# Designing a minibinder against a Bacteroidia ATPase

The target was an ATPase from Bacteroidia, possibly a single domain of it: MSLKEFKTRIKIKADIEDVFAAFTNPFTIELWSGYPAVMPSTPGEEFSLWEDDIVGKLLELEANSTIVQEWYFGEQSQASIATLKFFPQGATVQIDLIHTNIPEEAFEDVTEGWTRYYLGAIKEFLEVE

The starting binder was: MEKITLEEAIEILKEVIEEMPEVREAAEERLKLFEKHYEKHGDVEISESNLLRALKYFIKEAEKR

Folding the sequences together gives this model.
């Protein structure tokens, strides 16, 4: 089974603390998504978003800087790893995403999800006037 | 930093639901989630700025029709 990699970068015009909370605080996730969010702050604990559409385990959390997650796609030989890095740049925050070992059959759904329904939704939420 | 308690956020969502029918469904969805957390875990502090963003976001989405 072929495994694929997705990389993207976005910039969001908001304070780093509000940007980071949009990915890590379950109340903030519920505000922008409208769905129940399980998002722990302790590495080793599991997360679930969009009513189990996305599930996995938190691997690393460094405040306002880095999130590393394993995403579950069923049985696979290599863990699928999503890494988000946050770089404040004045009035904006740059976010770099690298998501490795995505199963080929899920790749289009995962990349559309990241760009439209996850990163895109967070950007629209945080930049609302 | 501007923080608000979960209990205060719940009260704001209730007021929005009563006063603003155009965003009622969106606000009710979040109220249900917040009340469940409050009942299970009690009060906490959350970002007031992100709550205010959510209210503006609900209004903007309602205006797109």
């Amino acid at each position: 089974m072929s495994l694929k990699e997705f990389k993207t970068r976005i910039k969001i015009k908001a304070d780093i603390e509000d940007v980071f909370a949009a990915f890590t605080n379950p109340f903030t996730i519920e505000l922008w998504s409208g769905y129940p969010a399980v998002m722990p702050s302790t590495p080793g604990e599991e997360f679930s978003l969009w009513e189990d559409d996305i599930v996995g385990k938190l691997l690393e959390l460094e405040a306002n800087s880095t999130i590393v997650q394993e995403w579950y796609f069923g049985e696979q030989s290599q863990a699928s790893i999503a890494t988000l890095k946050f770089f404040p740049q004045g009035a904006t925050v740059q976010i770099d995403l690298i998501h490795t070992n995505i199963p080929e059959e899920a790749f289009e759904d995962v990349t559309e999800g990241w760009t439209r329904y996850y990163l895109g939704a967070i950007k629209e939420f945080l930049e609302v006037e | 930093m501007e923080k608000i308690t979960l209990e205060e956020a719940i009260e704001i969502l209730k007021e929005v639901i009563e006063e603003m029918p155009e965003v009622r469904e969106a606000a009710e969805e979040r109220l249900k989630l917040f009340e469940k957390h409050y009942e299970k875990h009690g009060d906490v502090e959350i970002s007031e700025s992100n709550l205010l963003r959510a209210l503006k976001y609900f209004i903007k989405e309602a205006e797109k029709r």

All structures and effects on binding described here were computed predictions, not measurements.

## Helices 1 and 2 of the binder

The first variant changed binder alanine 9 to methionine. Prediction placed it far below the baseline, the starting design, which stayed in use until a variant surpassed it. Ala9, in helix 1, had no stable target contact, and methionine only grazed target Phe27 and Leu31. Binder Arg30 and Asn50 both lost contacts, suggesting that the extra bulk disturbed the fit.

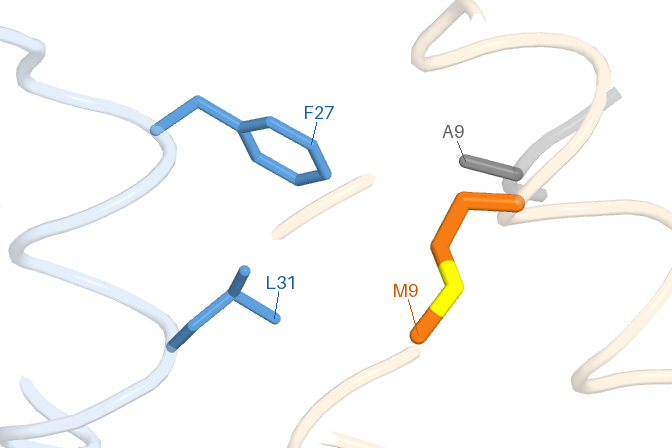
Alanine 9 to methionine, with the old side chain gray, the new one orange, and target Phe27 and Leu31 blue. Each close-up shows one of several predicted models, with close polar atoms joined by dashes; the text follows the consensus of the predictions, so the two can differ.

The next variant combined arginine 30 to alanine, histidine 37 to asparagine, valine 44 to leucine and lysine 56 to arginine. Its predicted binding was severely impaired. In helix 2, Arg30 had hydrogen-bonded to the backbone of target Glu30 and Leu31, which an alanine side chain cannot do. Asn37 preserved the histidine's contacts, Leu44 moved from target Phe27 to Pro26, and Arg56 loosened the contact with target Val128. No single substitution could be blamed.

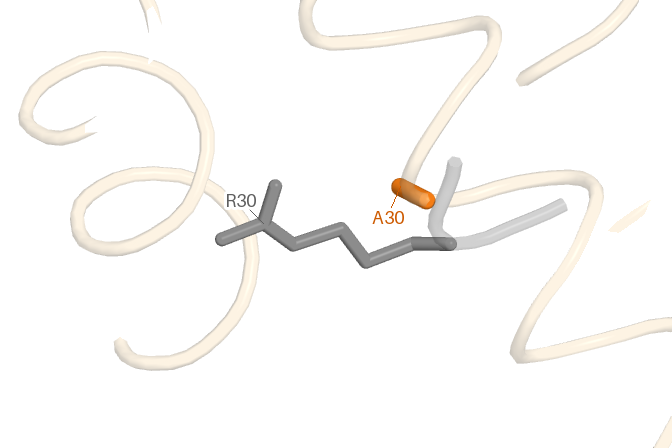
Arginine 30 to alanine, with the old binder laid onto the new pose and no target residue close enough to draw.

## Around target Leu31 and Phe125

Following the change of phenylalanine 58 to histidine, modelled binding was reduced. Phe58, in binder helix 3, had brushed target Leu31, and the more polar histidine made no lasting contact. Binder Arg30 also lost its hydrogen bonds to the target backbone.

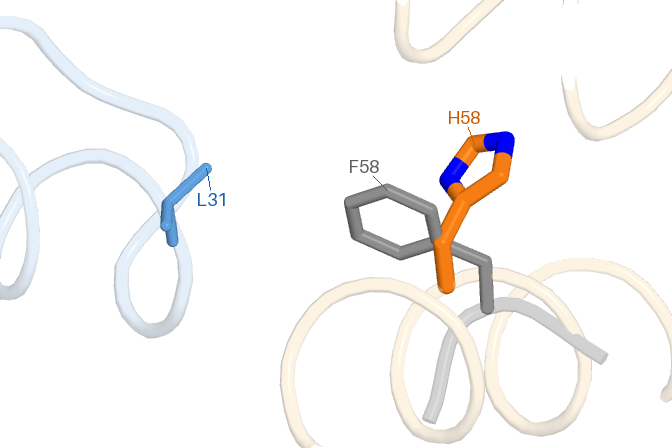
Phenylalanine 58 to histidine, with target Leu31.

The alanine 54 to proline substitution sharply reduced predicted affinity. Ala54 had rested against target Leu31, but the variant could not be placed reliably on the target. Proline lacks the backbone amide hydrogen that a helix uses, so it probably distorted helix 3.

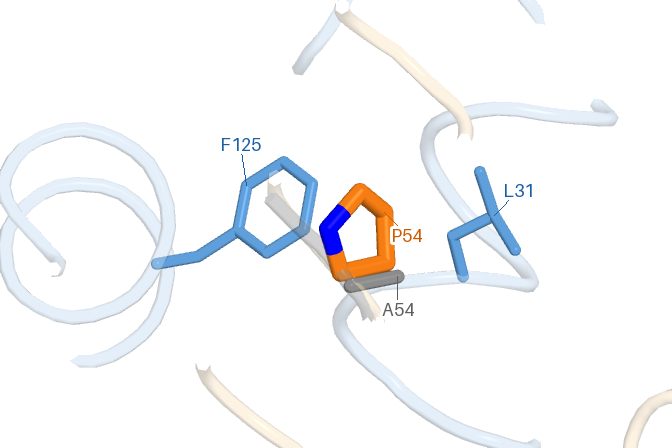
Alanine 54 to proline, laid onto the earlier pose, with target Leu31 and Phe125.

With alanine 54 changed to leucine, the binder was predicted to fall far short of the baseline. Although leucine suits helices, it only skimmed target Leu31 and Phe125, while binder Arg30 and Asn50 lost contacts. A larger side chain here may have held the two surfaces apart.

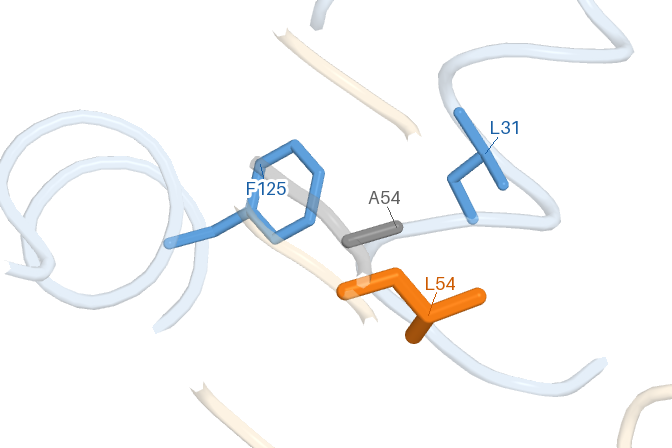
Alanine 54 to leucine, with target Leu31 and Phe125.

Modelling of arginine 30 to phenylalanine placed it below the baseline. The ring replaced neither arginine's hydrogen bonds to the target backbone nor its packing against target Leu31 and Gly34. Binder Leu33 also came away from target Tyr35 and Pro36. Position 30 seemed to need a long hydrogen-bond donor, with bulk alone being insufficient.

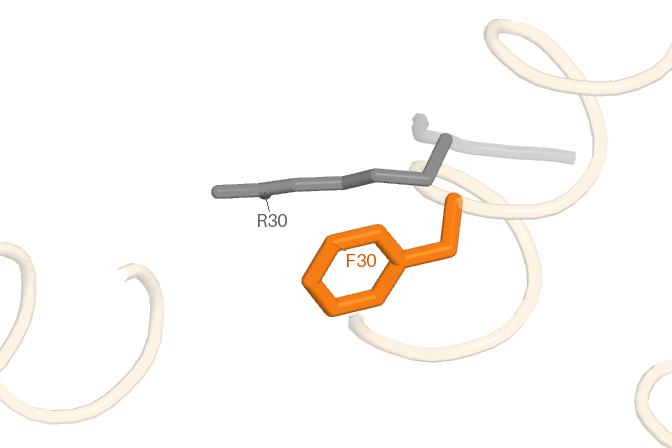
Arginine 30 to phenylalanine, with the old binder laid onto the new pose and no target residue near enough to show.

In predicted binding, the phenylalanine 58 to tyrosine variant was impaired. The light touch on target Leu31 disappeared, with no other contact change to explain the decline. Taken with the histidine result, this suggested that position 58 tolerated polar groups poorly.

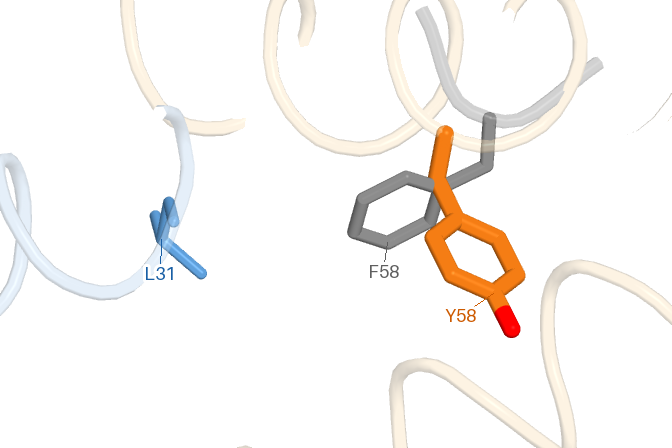
Phenylalanine 58 to tyrosine, with target Leu31.

After tyrosine 57 was changed to phenylalanine, computed binding was essentially unaltered, and the baseline kept its tyrosine. Both rings, projecting from helix 3, lay against target Glu124 and Phe125, so the hydroxyl apparently contributed little.

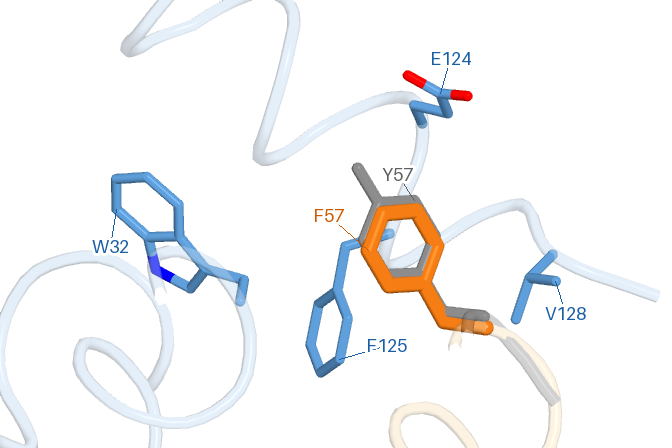
Tyrosine 57 to phenylalanine, with target Trp32, Glu124, Phe125 and Val128.

## Facing target Asp18, Thr28 and Leu31

Together, arginine 30 to tyrosine, histidine 37 to serine, asparagine 50 to serine and alanine 54 to methionine greatly reduced expected affinity. The original residues had engaged a broad target surface, including Asp18, Phe27, Glu30 and Leu31. No dependable bound arrangement emerged, so contacts could not reveal which change mattered most.

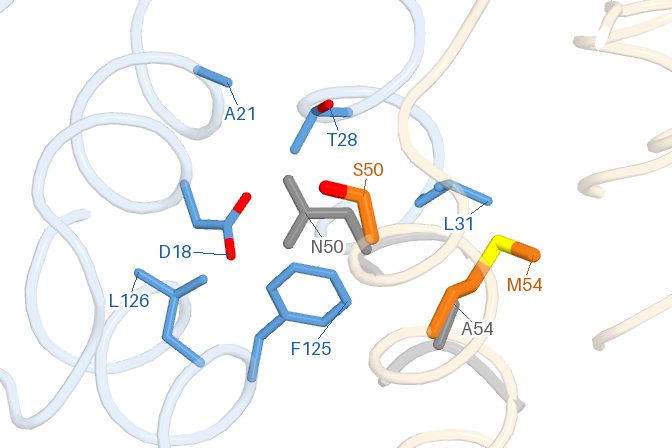
Asparagine 50 to serine and alanine 54 to methionine, laid onto the earlier pose, with target residues including Asp18, Thr28 and Leu31.

With arginine 30 to proline, serine 47 to asparagine, asparagine 50 to glutamine and alanine 54 to valine in place, the binder was predicted to underperform the baseline badly. Its position on the target was again uncertain. Ser47 had only grazed target Asp18, so proline in helix 2 and branched valine at position 54 were likelier causes, though neither was isolated.

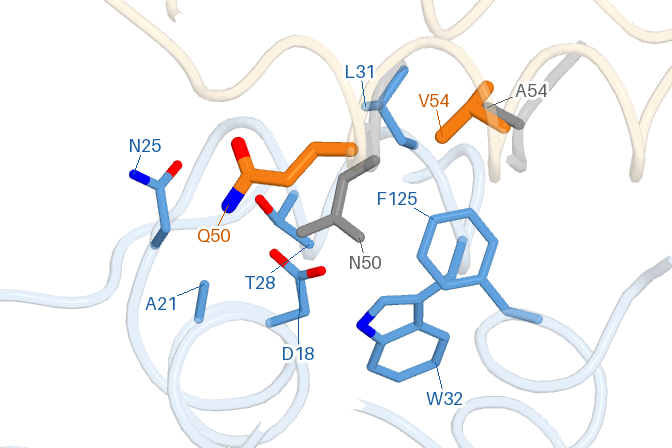
Asparagine 50 to glutamine and alanine 54 to valine, laid onto the earlier pose, with target residues including Asp18, Leu31 and Phe125.

Another variant joined methionine 1 to glutamate, histidine 37 to tyrosine, serine 49 to aspartate and asparagine 50 to glutamate. Prediction put it about level with the baseline, and it was not adopted. Tyr37 still met target Phe27, but hydrogen bonds from binder positions 30, 37 and 49 vanished. Glu50 gained one to target Thr28 and packed against target Leu31, so gains may have offset losses.

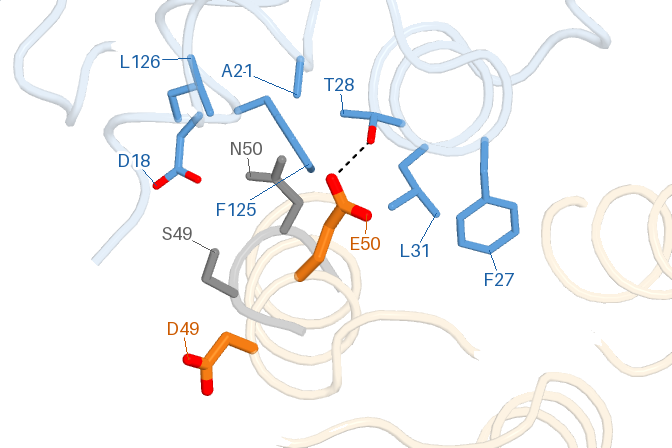
Asparagine 50 to glutamate and serine 49 to aspartate, with target residues including Asp18, Thr28 and Leu31.

The variant carrying only alanine 54 to methionine was strongly impaired in modelled binding. Methionine still reached target Leu31, but binder Arg30 lost its packing and its bond to the backbone of target Glu30. Even a flexible side chain seemed too large for this site.

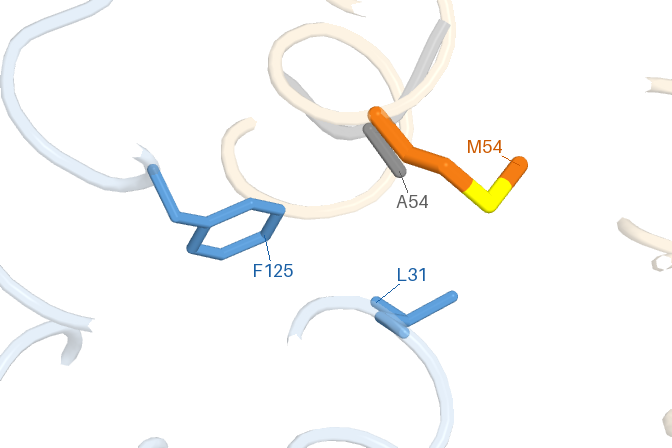
Alanine 54 to methionine, with target Leu31 and Phe125.

Following the change of leucine 51 to phenylalanine, predicted binding was enhanced, and this variant became the baseline. Both residues packed against target Leu31 from helix 3, and binder Asn50 gained a hydrogen bond to the backbone of target Asp18. The broader ring may have seated the helix more favorably.

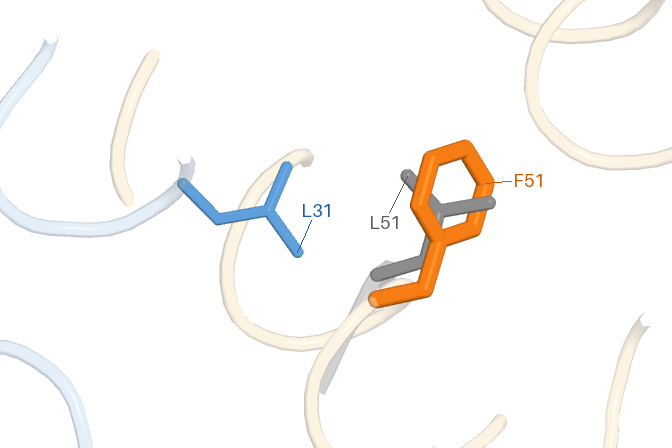
Leucine 51 to phenylalanine, with target Leu31.

## Helix 3 and the target's C-terminal end

The tyrosine 57 to serine substitution lowered predicted affinity. Serine gave up the ring's packing against target Glu124 and Phe125 and scarcely reached target Val128. Binder Arg30 and Phe51 also lost their packing with target Leu31. Since phenylalanine had been tolerated, the cost probably came from losing a large side chain.

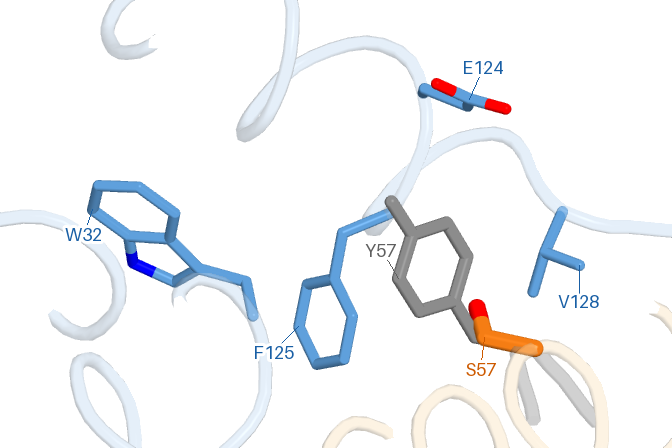
Tyrosine 57 to serine, with target Trp32, Glu124, Phe125 and Val128.

With glutamate 61 changed to leucine, the binder was predicted to outbind the baseline, and Leu61 was carried forward alongside Phe51. Glu61 had placed a negative charge near target Glu124. Leucine made no persistent target contact at this stage, so relief of repulsion was the likely benefit. Binder Tyr57 also gained packing against target Trp32.

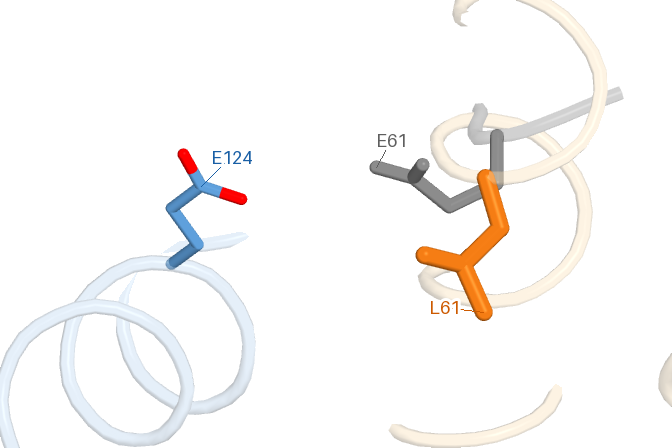
Glutamate 61 to leucine, with target Glu124.

Modelling of glutamate 7 to lysine, leucine 33 to isoleucine, asparagine 50 to glutamate and tyrosine 57 to arginine placed the combination above the baseline, and all four were retained. The binder shifted on the target. Arg57 left target Trp32 and Glu124, formed a salt bridge with Asp18, hydrogen-bonded to the Leu126 backbone and lay along Phe125 and Val128. Arginine can suit such a mixed surface because its charged tip sits on a long, nonpolar stem.

Glu50 exchanged the asparagine's contacts for packing against target Ala21 and a hydrogen bond to target Asn25. Ile33 added target Gly34 to its neighbors, while Lys7, like the glutamate before it, made no regular contact. Binder Phe58 took over from Phe51 against target Leu31. The gain could not be assigned to any one substitution.

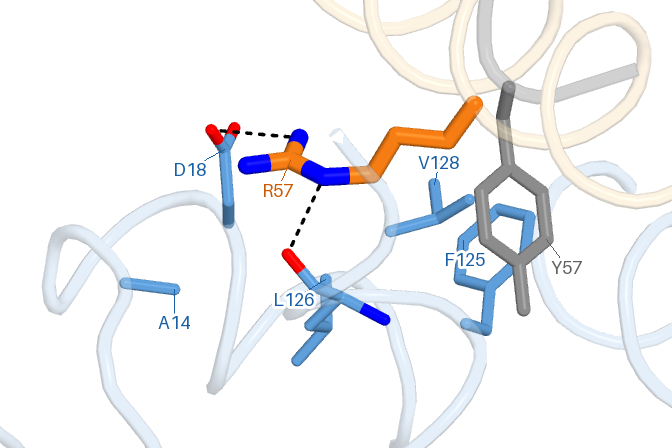
Tyrosine 57 to arginine, with the old binder laid onto the new pose, beside target Ala14, Asp18, Phe125, Leu126 and Val128.

## Around target Phe27 and Glu30

In computed binding, the histidine 37 to tyrosine variant was heavily impaired. Both rings packed against target Phe27, and the loss of contact between binder Glu50 and target Ala21 hardly explained so large a drop. The same substitution had appeared in a neutral combination earlier, so its effect may have depended on the surrounding sequence and pose.

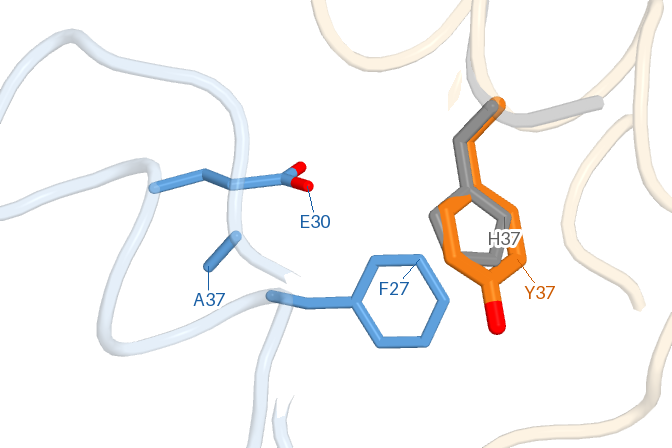
Histidine 37 to tyrosine, with target Phe27, Glu30 and Ala37.

When alanine 9 to methionine was repeated on this baseline, predicted binding was greatly reduced. Ala9 still lay outside the interface, and the variant found no convincing placement. Methionine may have disrupted the binder's own packing both times.

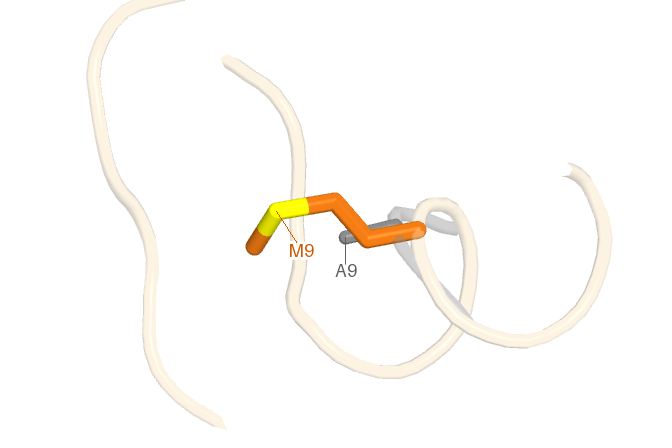
Alanine 9 to methionine, laid onto the earlier pose, with no target residue close enough to draw.

The substitutions arginine 30 to tyrosine, phenylalanine 34 to valine, arginine 53 to lysine and leucine 55 to asparagine together cut expected affinity steeply. Arg30 had bonded to the target backbone, Phe34 had covered target Phe27 and Leu31, Arg53 had paired with target Asp18, and Leu55 had brushed target Leu31. The modelled complex was too uncertain to show what survived, and the individual effects could not be separated.

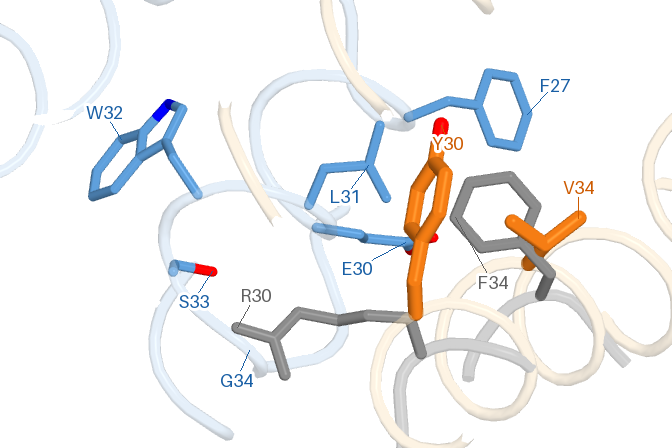
Arginine 30 to tyrosine and phenylalanine 34 to valine, laid onto the earlier pose, with target residues including Phe27, Glu30 and Leu31.

## The whole interface

The best design carried Lys7, Ile33, Glu50, Phe51, Arg57 and Leu61. It was predicted to bind far better than the start, through a confidently modelled interface.

Its sequence was: MEKITLKEAIEILKEVIEEMPEVREAAEERLKIFEKHYEKHGDVEISESEFLRALKRFIKLAEKR

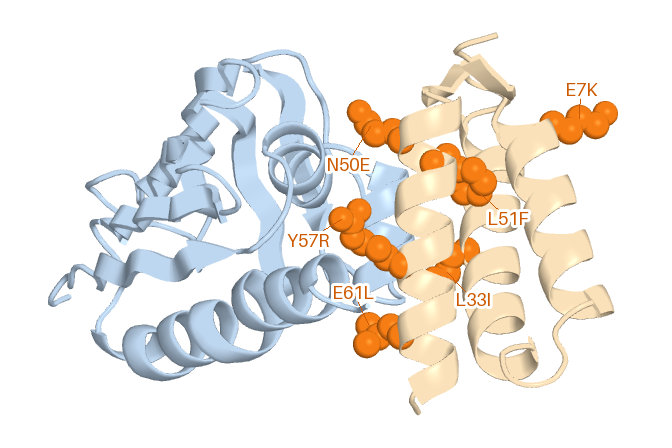
The final complex, with the target pale blue, the binder pale orange and side chains that differ from the start as orange spheres.

The predictions favored a largely nonpolar cover for target Phe27 and Leu31, supplied by binder Leu6, Phe34, His37, Val44, Ile46 and Phe58, with Ile33 against target Tyr35 and Pro36. Phenylalanine was preferred to leucine at position 51, although its direct contact did not survive the shift in pose.

Around this patch, the favored design used long polar side chains: Arg30 for the backbone of target Glu30 and Leu31, Glu50 for target Asn25, and Arg53 and Arg57 for target Asp18. Near target Glu124, the predictions preferred uncharged Leu61, which ended up packed against that residue, Phe125 and Val128, while binder Arg65 supplied a salt bridge.

On the binder, the predictions disfavored enlarging Ala9 or Ala54, replacing Arg30, putting a polar ring at 58, shrinking residue 57 to serine, leaving a negative charge at 61 and, in the final pose, placing tyrosine at 37.